# Antibody Fv Variants Against a Bacterial Metallopeptidase Family Protein

Target, a bacterial metallopeptidase family protein: MTRLSFPAFRTLADRLADELPPDLTRNLNGGILAVPKRVKRGGYWILGEYVEDLMGRTVYLYHGSFRELFAGEPREVWEEEIRETLMHELTHHLEALAGVDDLGQAEEEEFGPL

Starting antibody Fv: VH: QVQLQESGPGLVKPSETLSLTCTVSGFSVTLYPLHWVRQAPGKGLEWLGVINGKASTLYNTPFTSRLTISVDTSKNQFSLKLSSVTAADTAVYYCARSKQKALDHWGQGTLVTVSS VL: EIVLTQSPDFQSVTPKEKVTITCRASQSIEYALHWYQQKPDQSPKLLIKHADTLMSGIPSRFSGSGSGTDFTLTINSLEAEDAATYYCQQLDPSGLTFGQGTKLEIK

The two are predicted to dock like this:
């Protein structure tokens, strides 16, 4: 049984996020943030959330919600569920970008080391 | 390399408008929230406001009637205008960028003195 | 508005000693607390983000801890170049606030 502490969860989430294709996180200026809280809505635990506000475009991962659903599962299950949650929330990010630029003129300026 | 640099007049007369520009390099002004922060001599840091890539702004409450922050994407710059200044507005003014909710890069700051 | 209150306002410290600076938030900000160092006549520099994550290039003698409302910056073995003013900061949808600052001097 793997008990993933919040620091370990945050480290794992950072590594998995770094493994993503760079295009998926383009213009994600709030980053991917692991937070310790749990979130429940309509009887369901929310594992992650895409938020766009004045302070940026951020994907949150809710460690407390992961614990409610996966506490007794092996690390490999935690890793796969984090990846699936990231892909789901980044789809919202990409859809939001596409809605802003319907003409598909997403010429993005590449910056130096990030 | 990420860099921010403030520019503008160092001396402003009371009742006039303080105007500063931050020139940004190493990233587009549209990609990160951009902030103005000031520091009166011998005092702490005071946040003035933020602008994002959609030109949406939020100002610190005491400044809402006097402060305008704007962005010029063609020059990769953003600007501060503070109207009706007094001696209390004398400070070093910094521009900064936020990433992951922290101010990870700051300009060097420019002293603006409000004096007759 | 979230108020950040630092303690102490000022501390005079002997080199090689451990220094602890606290920041208290008026309501829970979970881990969303960041620390800055400002040396005389310089811009602030981000030291620690998200309570405990040390920025690249910052010496390992610096560490951060805490969550909720109570946060701590620790310098484990103070060096002369650590004489500076230290600020905590949070950023939420209503805006950004700083603590009032903690000035460290070397005895």
């Amino acid at each position: 049984m793997t008990r993933l502490s919040f620091p370990a969860f945050r480290t794992l989430a950072d590594r998995l996020a770094d493994e993503l294709p760079p295009d998926l996180t383009r213009n994600l200026n709030g980053g991917i943030l692991a937070v310790p809280k749990r979130v429940k809505r309509g009887g369901y635990w929310i594992l992650g959330e895409y938020v766009e506000d004045l302070m940026g475009r951020t994907v949150y991962l809710y460690h407390g919600s992961f614990r409610e659903l996966f506490a007794g599962e092996p690390r490999e299950v935690w890793e796969e569920e984090i990846r699936e949650t990231l892909m789901h929330e980044l789809t919202h990010h990409l859809e939001a970008l596409a809605g802003v630029d319907d003409l598909g003129q997403a010429e993005e300026e590449e910056f130096g080391p990030l | 390399q990420v860099q921010l640099q403030e520019s503008g007049p160092g001396l402003v007369k009371p009742s006039e408008t303080l105007s500063l520009t931050c020139t940004v390099s190493g990233f587009s002004v549209t990609l990160y929230p951009l902030h103005w922060v000031r520091q009166a001599p011998g005092k702490g840091l005071e946040w003035l406001g933020v602008i994002n890539g959609k030109a949406s702004t939020l100002y610190n409450t005491p400044f809402t009637s006097r402060l305008t922050i704007s962005v010029d994407t063609s020059k990769n710059q953003f600007s501060l205008k503070l109207s009706s200044v007094t001696a209390a507005d004398t400070a070093v003014y910094y521009c900064a960028r936020s990433k992951q909710k922290a101010l990870d890069h700051w300009g060097q700051g420019t002293l603006v003195t409000v004096s007759s | 508005e979230i108020v950040l209150t630092q303690s102490p306002d000022f501390q005079s410290v002997t080199p090689k000693e451990k220094v602890t600076i606290t920041c208290r938030a008026s309501q829970s900000i979970e881990y969303a607390l960041h620390w800055y160092q400002q040396k005389p006549d310089q811009s602030p520099k981000l030291l620690i983000k998200h309570a405990d994550t040390l920025m690249s290039g910052i010496p390992s003698r610096f560490s951060g801890s805490g969550s909720g409302t109570d946060f701590t910056l620790t310098i484990n073995s103070l060096e002369a170049e650590d004489a500076a003013t230290y600020y905590c900061q949070q950023l939420d949808p209503s805006g950004l606030t700083f603590g009032q600052g903690t000035k460290l001097e070397i005895k």

The site spanned two target loops, around Asn29 and around Leu54 and Met55, together with neighbouring strands, the segment ending in Pro36 and Lys37, and a helix bearing Phe6 and Arg10. In the starting design, the heavy chain covered both loops, while the light chain met the helix, Leu33, Pro36, Lys37 and Met55. All structures and binding outcomes described here were computed, not measured.

Antibody residues are labelled heavy or light and numbered sequentially along each chain. Each candidate was built on, and compared with, the best design at that point, called the incumbent.

## The Asn29 loop and the surroundings of Met55

The heavy p.Leu31Asp form of the binder was predicted to grip the target about as tightly as the starting design, which remained the incumbent. In CDR-H1, leucine had rested against target Asn27 and made a backbone hydrogen bond to target Asn29. Aspartate gave up the packing but kept the bond, which needs no particular side chain.

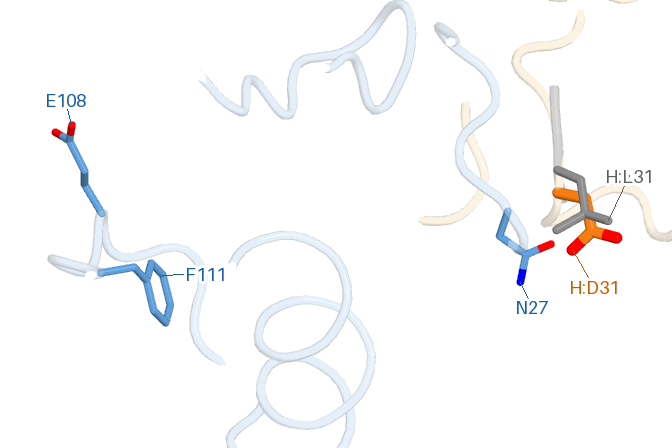
Heavy p.Leu31Asp is shown with the old side chain in gray, the new one in orange, and target Asn27, Glu108 and Phe111 in blue. The close-ups each come from a single predicted structure, whose polar contacts are dashed; the description keeps to bonds found in a majority of the models.

Computationally, the candidate carrying heavy p.Tyr32Phe bound comparably to the incumbent and was not retained. Either ring at this CDR-H1 position lay against target Asn29, and heavy Lys101 gained contact with target Met55. The tyrosine hydroxyl appeared to contribute little.

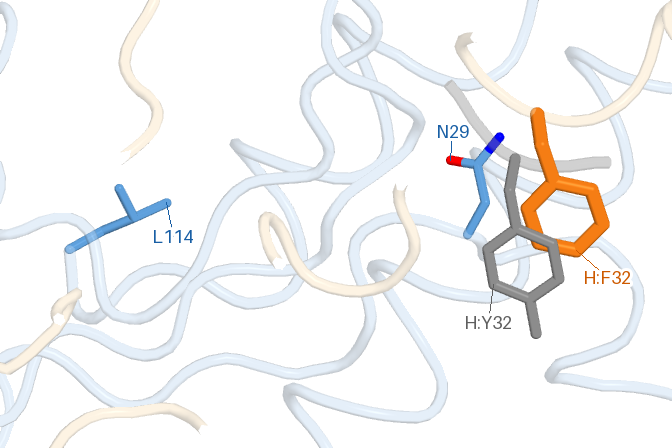
Heavy p.Tyr32Phe is shown with target Asn29 and Leu114.

With heavy p.Lys99Val in CDR-H3, the binder was expected to hold the target more loosely. Both side chains only grazed target Asn29, but heavy Lys101 lost its hydrogen bond to the backbone of target Met55. A β-branched valine may have shifted the loop, although the contacts at the mutated position did not explain the decline.

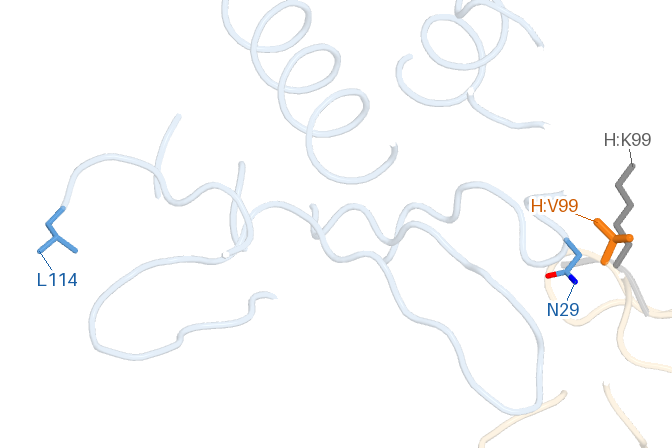
Heavy p.Lys99Val is shown with target Asn29 and Leu114.

For light p.Leu91Val, predicted binding deteriorated. This CDR-L3 position still touched target Met55, but the surrounding contacts rearranged: heavy His35 and Lys101 came against the methionine, heavy Val50 left it, and the heavy Lys101 hydrogen bond to its backbone disappeared. The longer leucine probably fitted this hydrophobic cluster better.

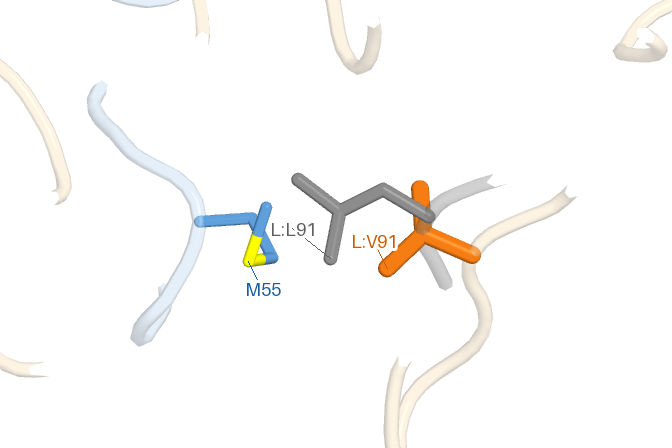
Light p.Leu91Val is shown with target Met55.

The form combining heavy p.Val50Asp and p.Gln100Ile was predicted to grip the target far less tightly. Heavy Val50 in CDR-H2 had contacted target Leu54 and Met55, and heavy Gln100 in CDR-H3 had lain over target Gly30 and Gly31. The candidate could not be placed reliably on the target. Burying a carboxylate against hydrophobic side chains was a plausible cost, but the two mutations were not tested separately.

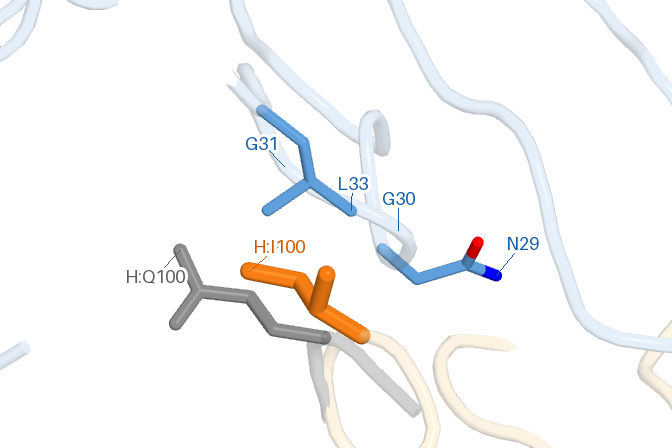
Heavy p.Gln100Ile is shown with target Asn29, Gly30, Gly31 and Leu33, with the variant laid onto the earlier design's pose.

## CDR-L1 and the heavy-chain contact loops

Computationally, the binder carrying light p.Glu30Lys bound much less favorably than the incumbent. The CDR-L1 glutamate had rested against target Lys37, and no dependable binding geometry emerged after the charge reversal. Repulsion between the two lysines was a likely cause.

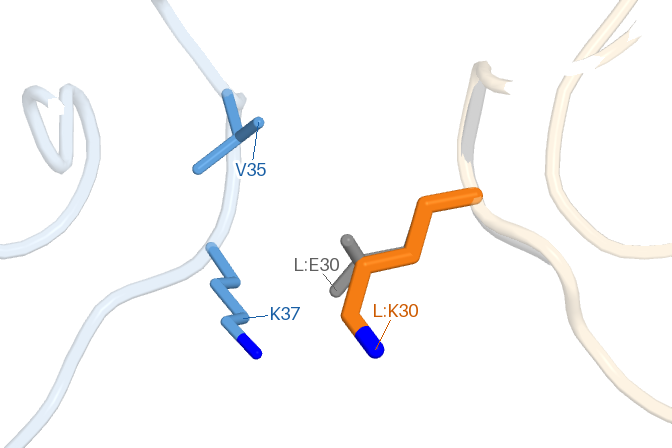
Light p.Glu30Lys is shown with target Val35 and Lys37, with the variant laid onto the earlier design's pose.

Once heavy p.Gly26Arg and p.Leu31Thr were introduced into CDR-H1, modelled binding became looser. Heavy Gly26 had made no persistent target contact, whereas heavy Leu31 had engaged target Asn27 and Asn29. The new complex was too uncertain for contacts to be assigned. Losing the backbone freedom of glycine or adding a β-branched threonine could each have disturbed the loop.

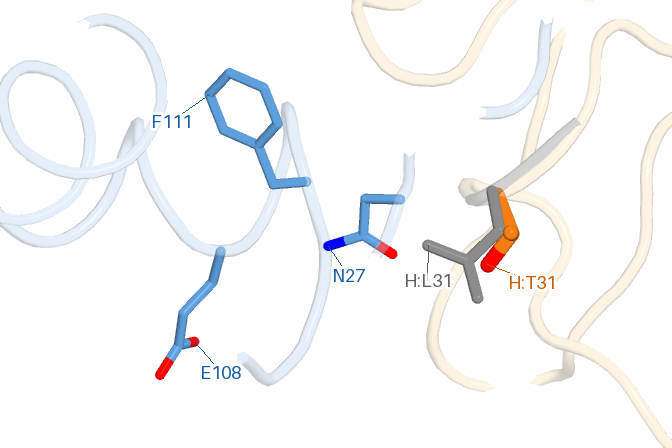
Heavy p.Leu31Thr is shown with target Asn27, Glu108 and Phe111.

For heavy p.Val50Trp with p.Asn52Val, predicted binding deteriorated sharply. Both original CDR-H2 residues had touched target Leu54, with heavy Val50 also reaching target Met55, and the candidate found no well-defined position on the target. Tryptophan may have been too bulky for the space that valine occupied, though loss of the asparagine could also have mattered.

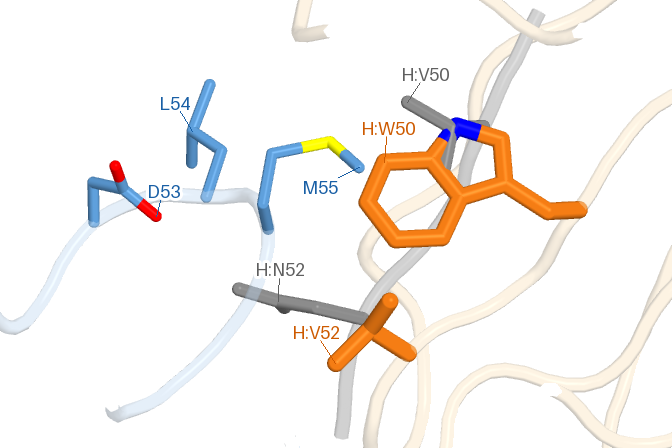
Heavy p.Val50Trp and p.Asn52Val are shown with target Asp53, Leu54 and Met55.

The form carrying heavy p.Phe27Ile and p.Tyr32Asn was predicted to grip the target less tightly. Heavy position 27 had no stable target contact before or after, and heavy Asn32 only brushed target Asn29, where the ring had packed. Heavy Lys99 moved against Asn29 and light His50 gained a backbone hydrogen bond to target Arg10, while heavy Lys101 lost its bond to target Met55. Since phenylalanine had been tolerated, the result suggested a preference for a ring at heavy position 32, without excluding a structural role for heavy Phe27.

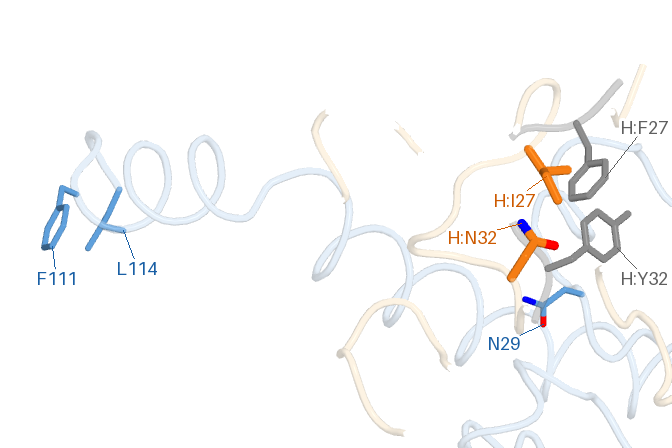
Heavy p.Tyr32Asn and p.Phe27Ile are shown with target Asn29, Phe111 and Leu114.

Computationally, the binder carrying light p.Glu30Tyr and p.Asp92Asn bound more favorably than the incumbent and replaced it. Light Tyr30 lay against target Val35 and Pro36 instead of Lys37, while light position 92, in CDR-L3, stayed at the fringe of target Met55. Neighbouring light Tyr31 exchanged target Pro36 for contacts with Arg10 and Ala34, including a hydrogen bond to the Ala34 backbone.

An aromatic ring plausibly suited the nonpolar valine and proline, although this candidate alone could not apportion the gain. Light His50 lost contact with target Leu33, and heavy Lys101 lost its bond to the target Met55 backbone, so that bond was apparently dispensable.

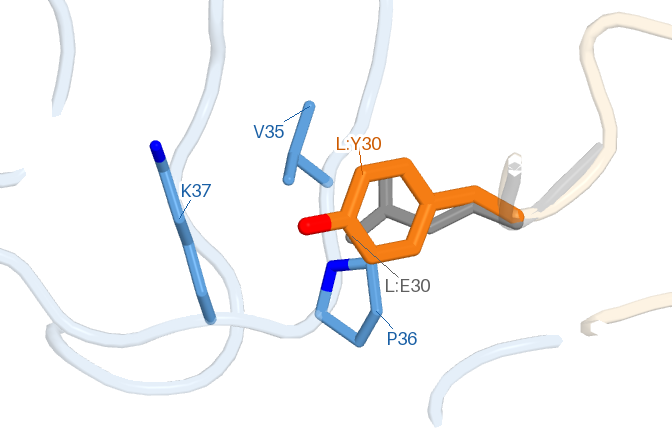
Light p.Glu30Tyr is shown with target Val35, Pro36 and Lys37, with the old binder laid onto the new pose.

With heavy p.Lys54Ile added to the new incumbent, the binder was expected to hold the target more loosely. The CDR-H2 lysine had formed a salt bridge with target Glu52, whereas isoleucine made no lasting contact. Light Tyr31 also lost its packing against target Ala34. Removal of the charge pair was the simplest explanation.

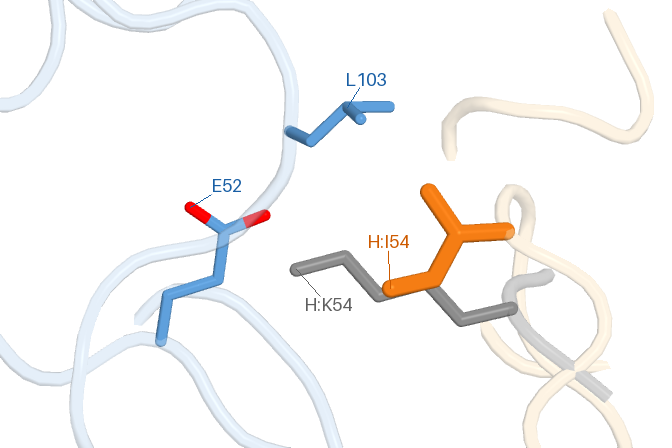
Heavy p.Lys54Ile is shown with target Glu52 and Leu103.

The result for light p.Tyr30Asp was a decline in predicted binding. Aspartate reached target Pro36 but not Val35, and light Tyr31 lost both its packing and its hydrogen bond at target Ala34. This supported the inference that a large ring covered the nonpolar patch better than a short, charged group and helped position its neighbour.

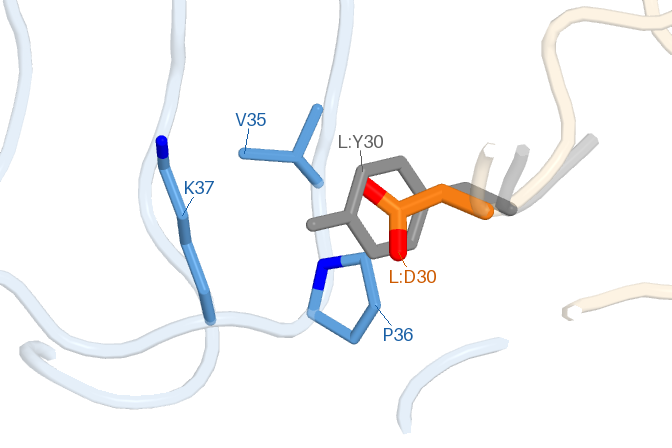
Light p.Tyr30Asp is shown with target Val35, Pro36 and Lys37.

## CDR-H1 and the Leu54 to Arg57 segment

The form combining heavy p.Tyr32Lys and p.Ser56Glu was predicted to grip the target far less tightly. Heavy Tyr32 had rested on target Asn29, and heavy Ser56 in CDR-H2 had only skimmed target Leu54. No trustworthy model of the new complex was obtained. The result again fitted a preference for a ring at heavy position 32, but a new charge near the target leucine could also have contributed.

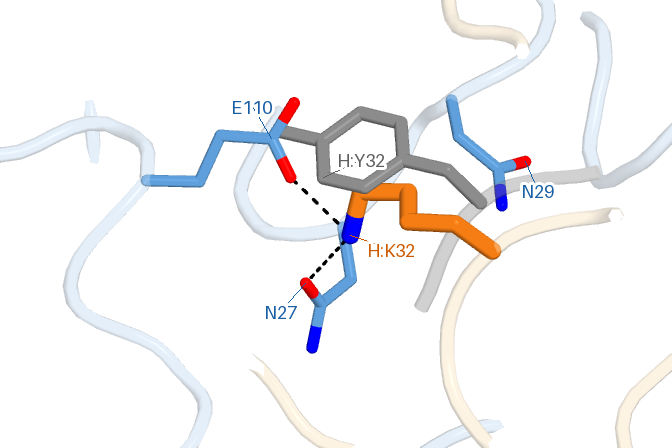
Heavy p.Tyr32Lys is shown with target Asn27, Asn29 and Glu110.

Computationally, heavy p.Leu31Asp, now combined with light Tyr30 and Asn92, gave more favorable binding than the incumbent and was carried forward. Aspartate again gave up the packing against target Asn27 and kept the backbone hydrogen bond to Asn29, but this time added one to target Arg57. Its negative charge may also have suited the nearby arginine. The same mutation had made little difference in the starting design, so its value seemed to depend on the rest of the interface.

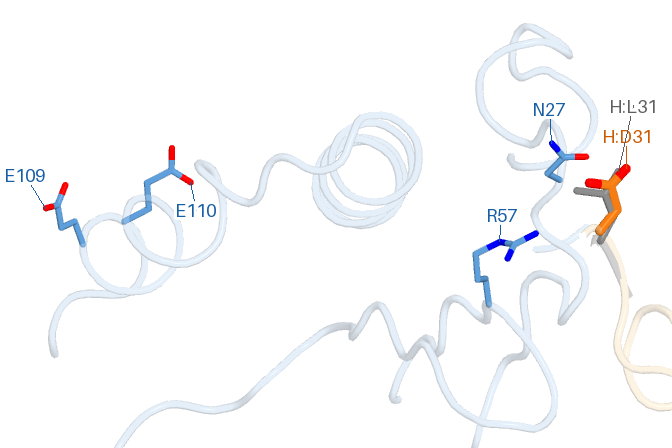
Heavy p.Leu31Asp is shown with target Asn27, Arg57, Glu109 and Glu110.

Once light p.Asn92Asp restored the starting residue, the binder was modelled to hold the target about as before, and the incumbent kept its asparagine. Either residue made only marginal contact with target Met55. Heavy Lys101 regained its bond to the Met55 backbone, while heavy Asp31 lost its bond to target Arg57. This neutral reversion pointed to light Tyr30 as the main source of the earlier paired gain.

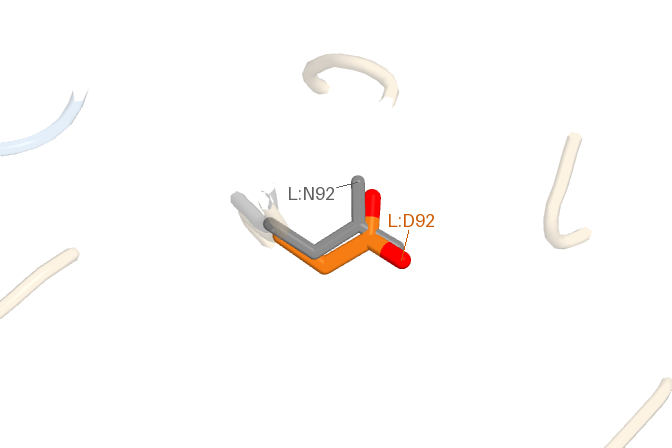
Light p.Asn92Asp is shown with no target residue close enough to be drawn.

For heavy p.Val50Tyr, predicted binding deteriorated severely. Valine had sat against target Leu54 and Met55, and the tyrosine candidate could not be positioned with confidence. As a single mutation, it tied the loss to heavy position 50. Together with the aspartate and tryptophan candidates, it suggested that this space called for a side chain both small and nonpolar.

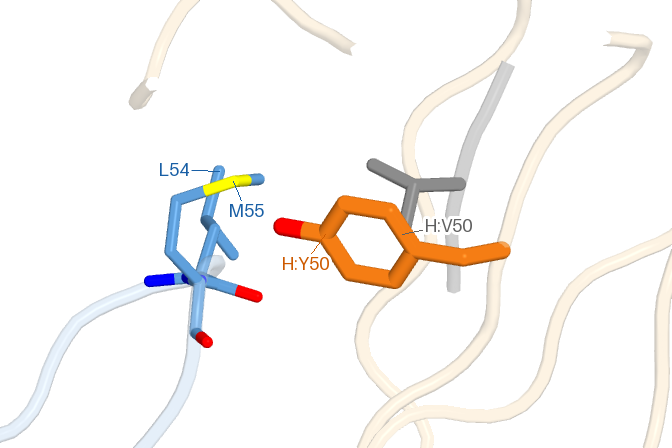
Heavy p.Val50Tyr is shown with target Leu54 and Met55.

The heavy p.Ser98Leu form was predicted to grip the target more tightly and became the incumbent. The CDR-H3 serine had made no consistent target contact, whereas leucine reached target Met55, and heavy Lys101 gained packing against target Thr58. The larger aliphatic side chain probably filled unused space beside the methionine and shielded more of it from water.

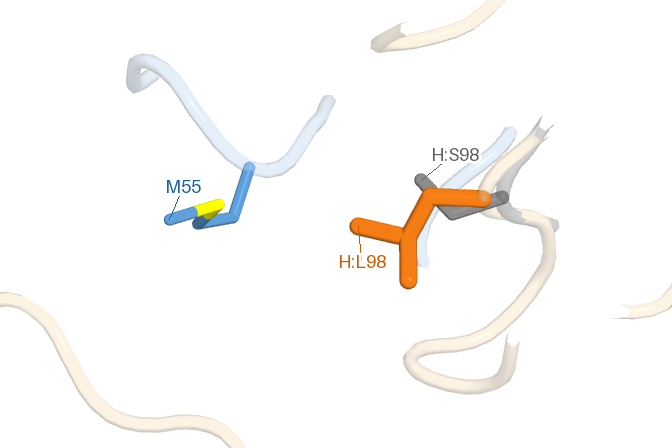
Heavy p.Ser98Leu is shown with target Met55.

## The interface as a whole

The best design carried heavy p.Leu31Asp and p.Ser98Leu with light p.Glu30Tyr and p.Asp92Asn. Its predicted binding was far better than that of the starting design, and its interface was modelled with confidence.

Best design: VH: QVQLQESGPGLVKPSETLSLTCTVSGFSVTDYPLHWVRQAPGKGLEWLGVINGKASTLYNTPFTSRLTISVDTSKNQFSLKLSSVTAADTAVYYCARLKQKALDHWGQGTLVTVSS VL: EIVLTQSPDFQSVTPKEKVTITCRASQSIYYALHWYQQKPDQSPKLLIKHADTLMSGIPSRFSGSGSGTDFTLTINSLEAEDAATYYCQQLNPSGLTFGQGTKLEIK

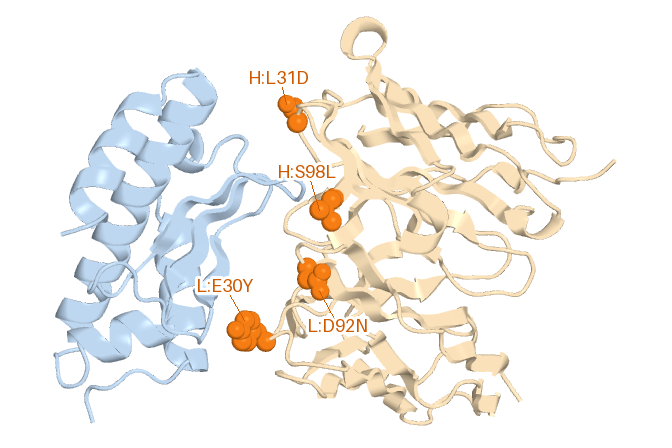
The whole final complex is shown with the target in pale blue, the binder in pale orange, and the side chains that differ from the start as orange spheres.

The predictions favored a largely aliphatic enclosure for target Leu54 and Met55. Heavy Pro33, Val50 and Leu98 and light Leu91 surrounded the methionine, while heavy Val50, Asn52 and Leu58 met the leucine. Size preferences were local: a compact valine suited heavy position 50, whereas leucine outperformed smaller residues at heavy 98 and light 91.

Around this core, they favored an aromatic ring at light 30 over target Val35 and Pro36, beside light Tyr31 on target Phe6, Arg10 and Ala34. Either tyrosine or phenylalanine served at heavy 32 against target Asn29. Aspartate was preferred at heavy 31 once the light chain had changed, although its bond to target Arg57 did not persist in the final model. Lysine was favored at heavy 54, opposite target Glu52. Light Asp52 paired with target Arg10 and heavy Lys101 hydrogen-bonded to target Thr58, but neither was varied.

The predictions disfavored bulk, and probably charge, at heavy 50, lysine or aspartate in place of a ring at light 30, valine at light 91 or heavy 99, and loss of the salt bridge to target Glu52. Removing the ring at heavy 32 also appeared unfavorable, although that evidence came only from paired mutations.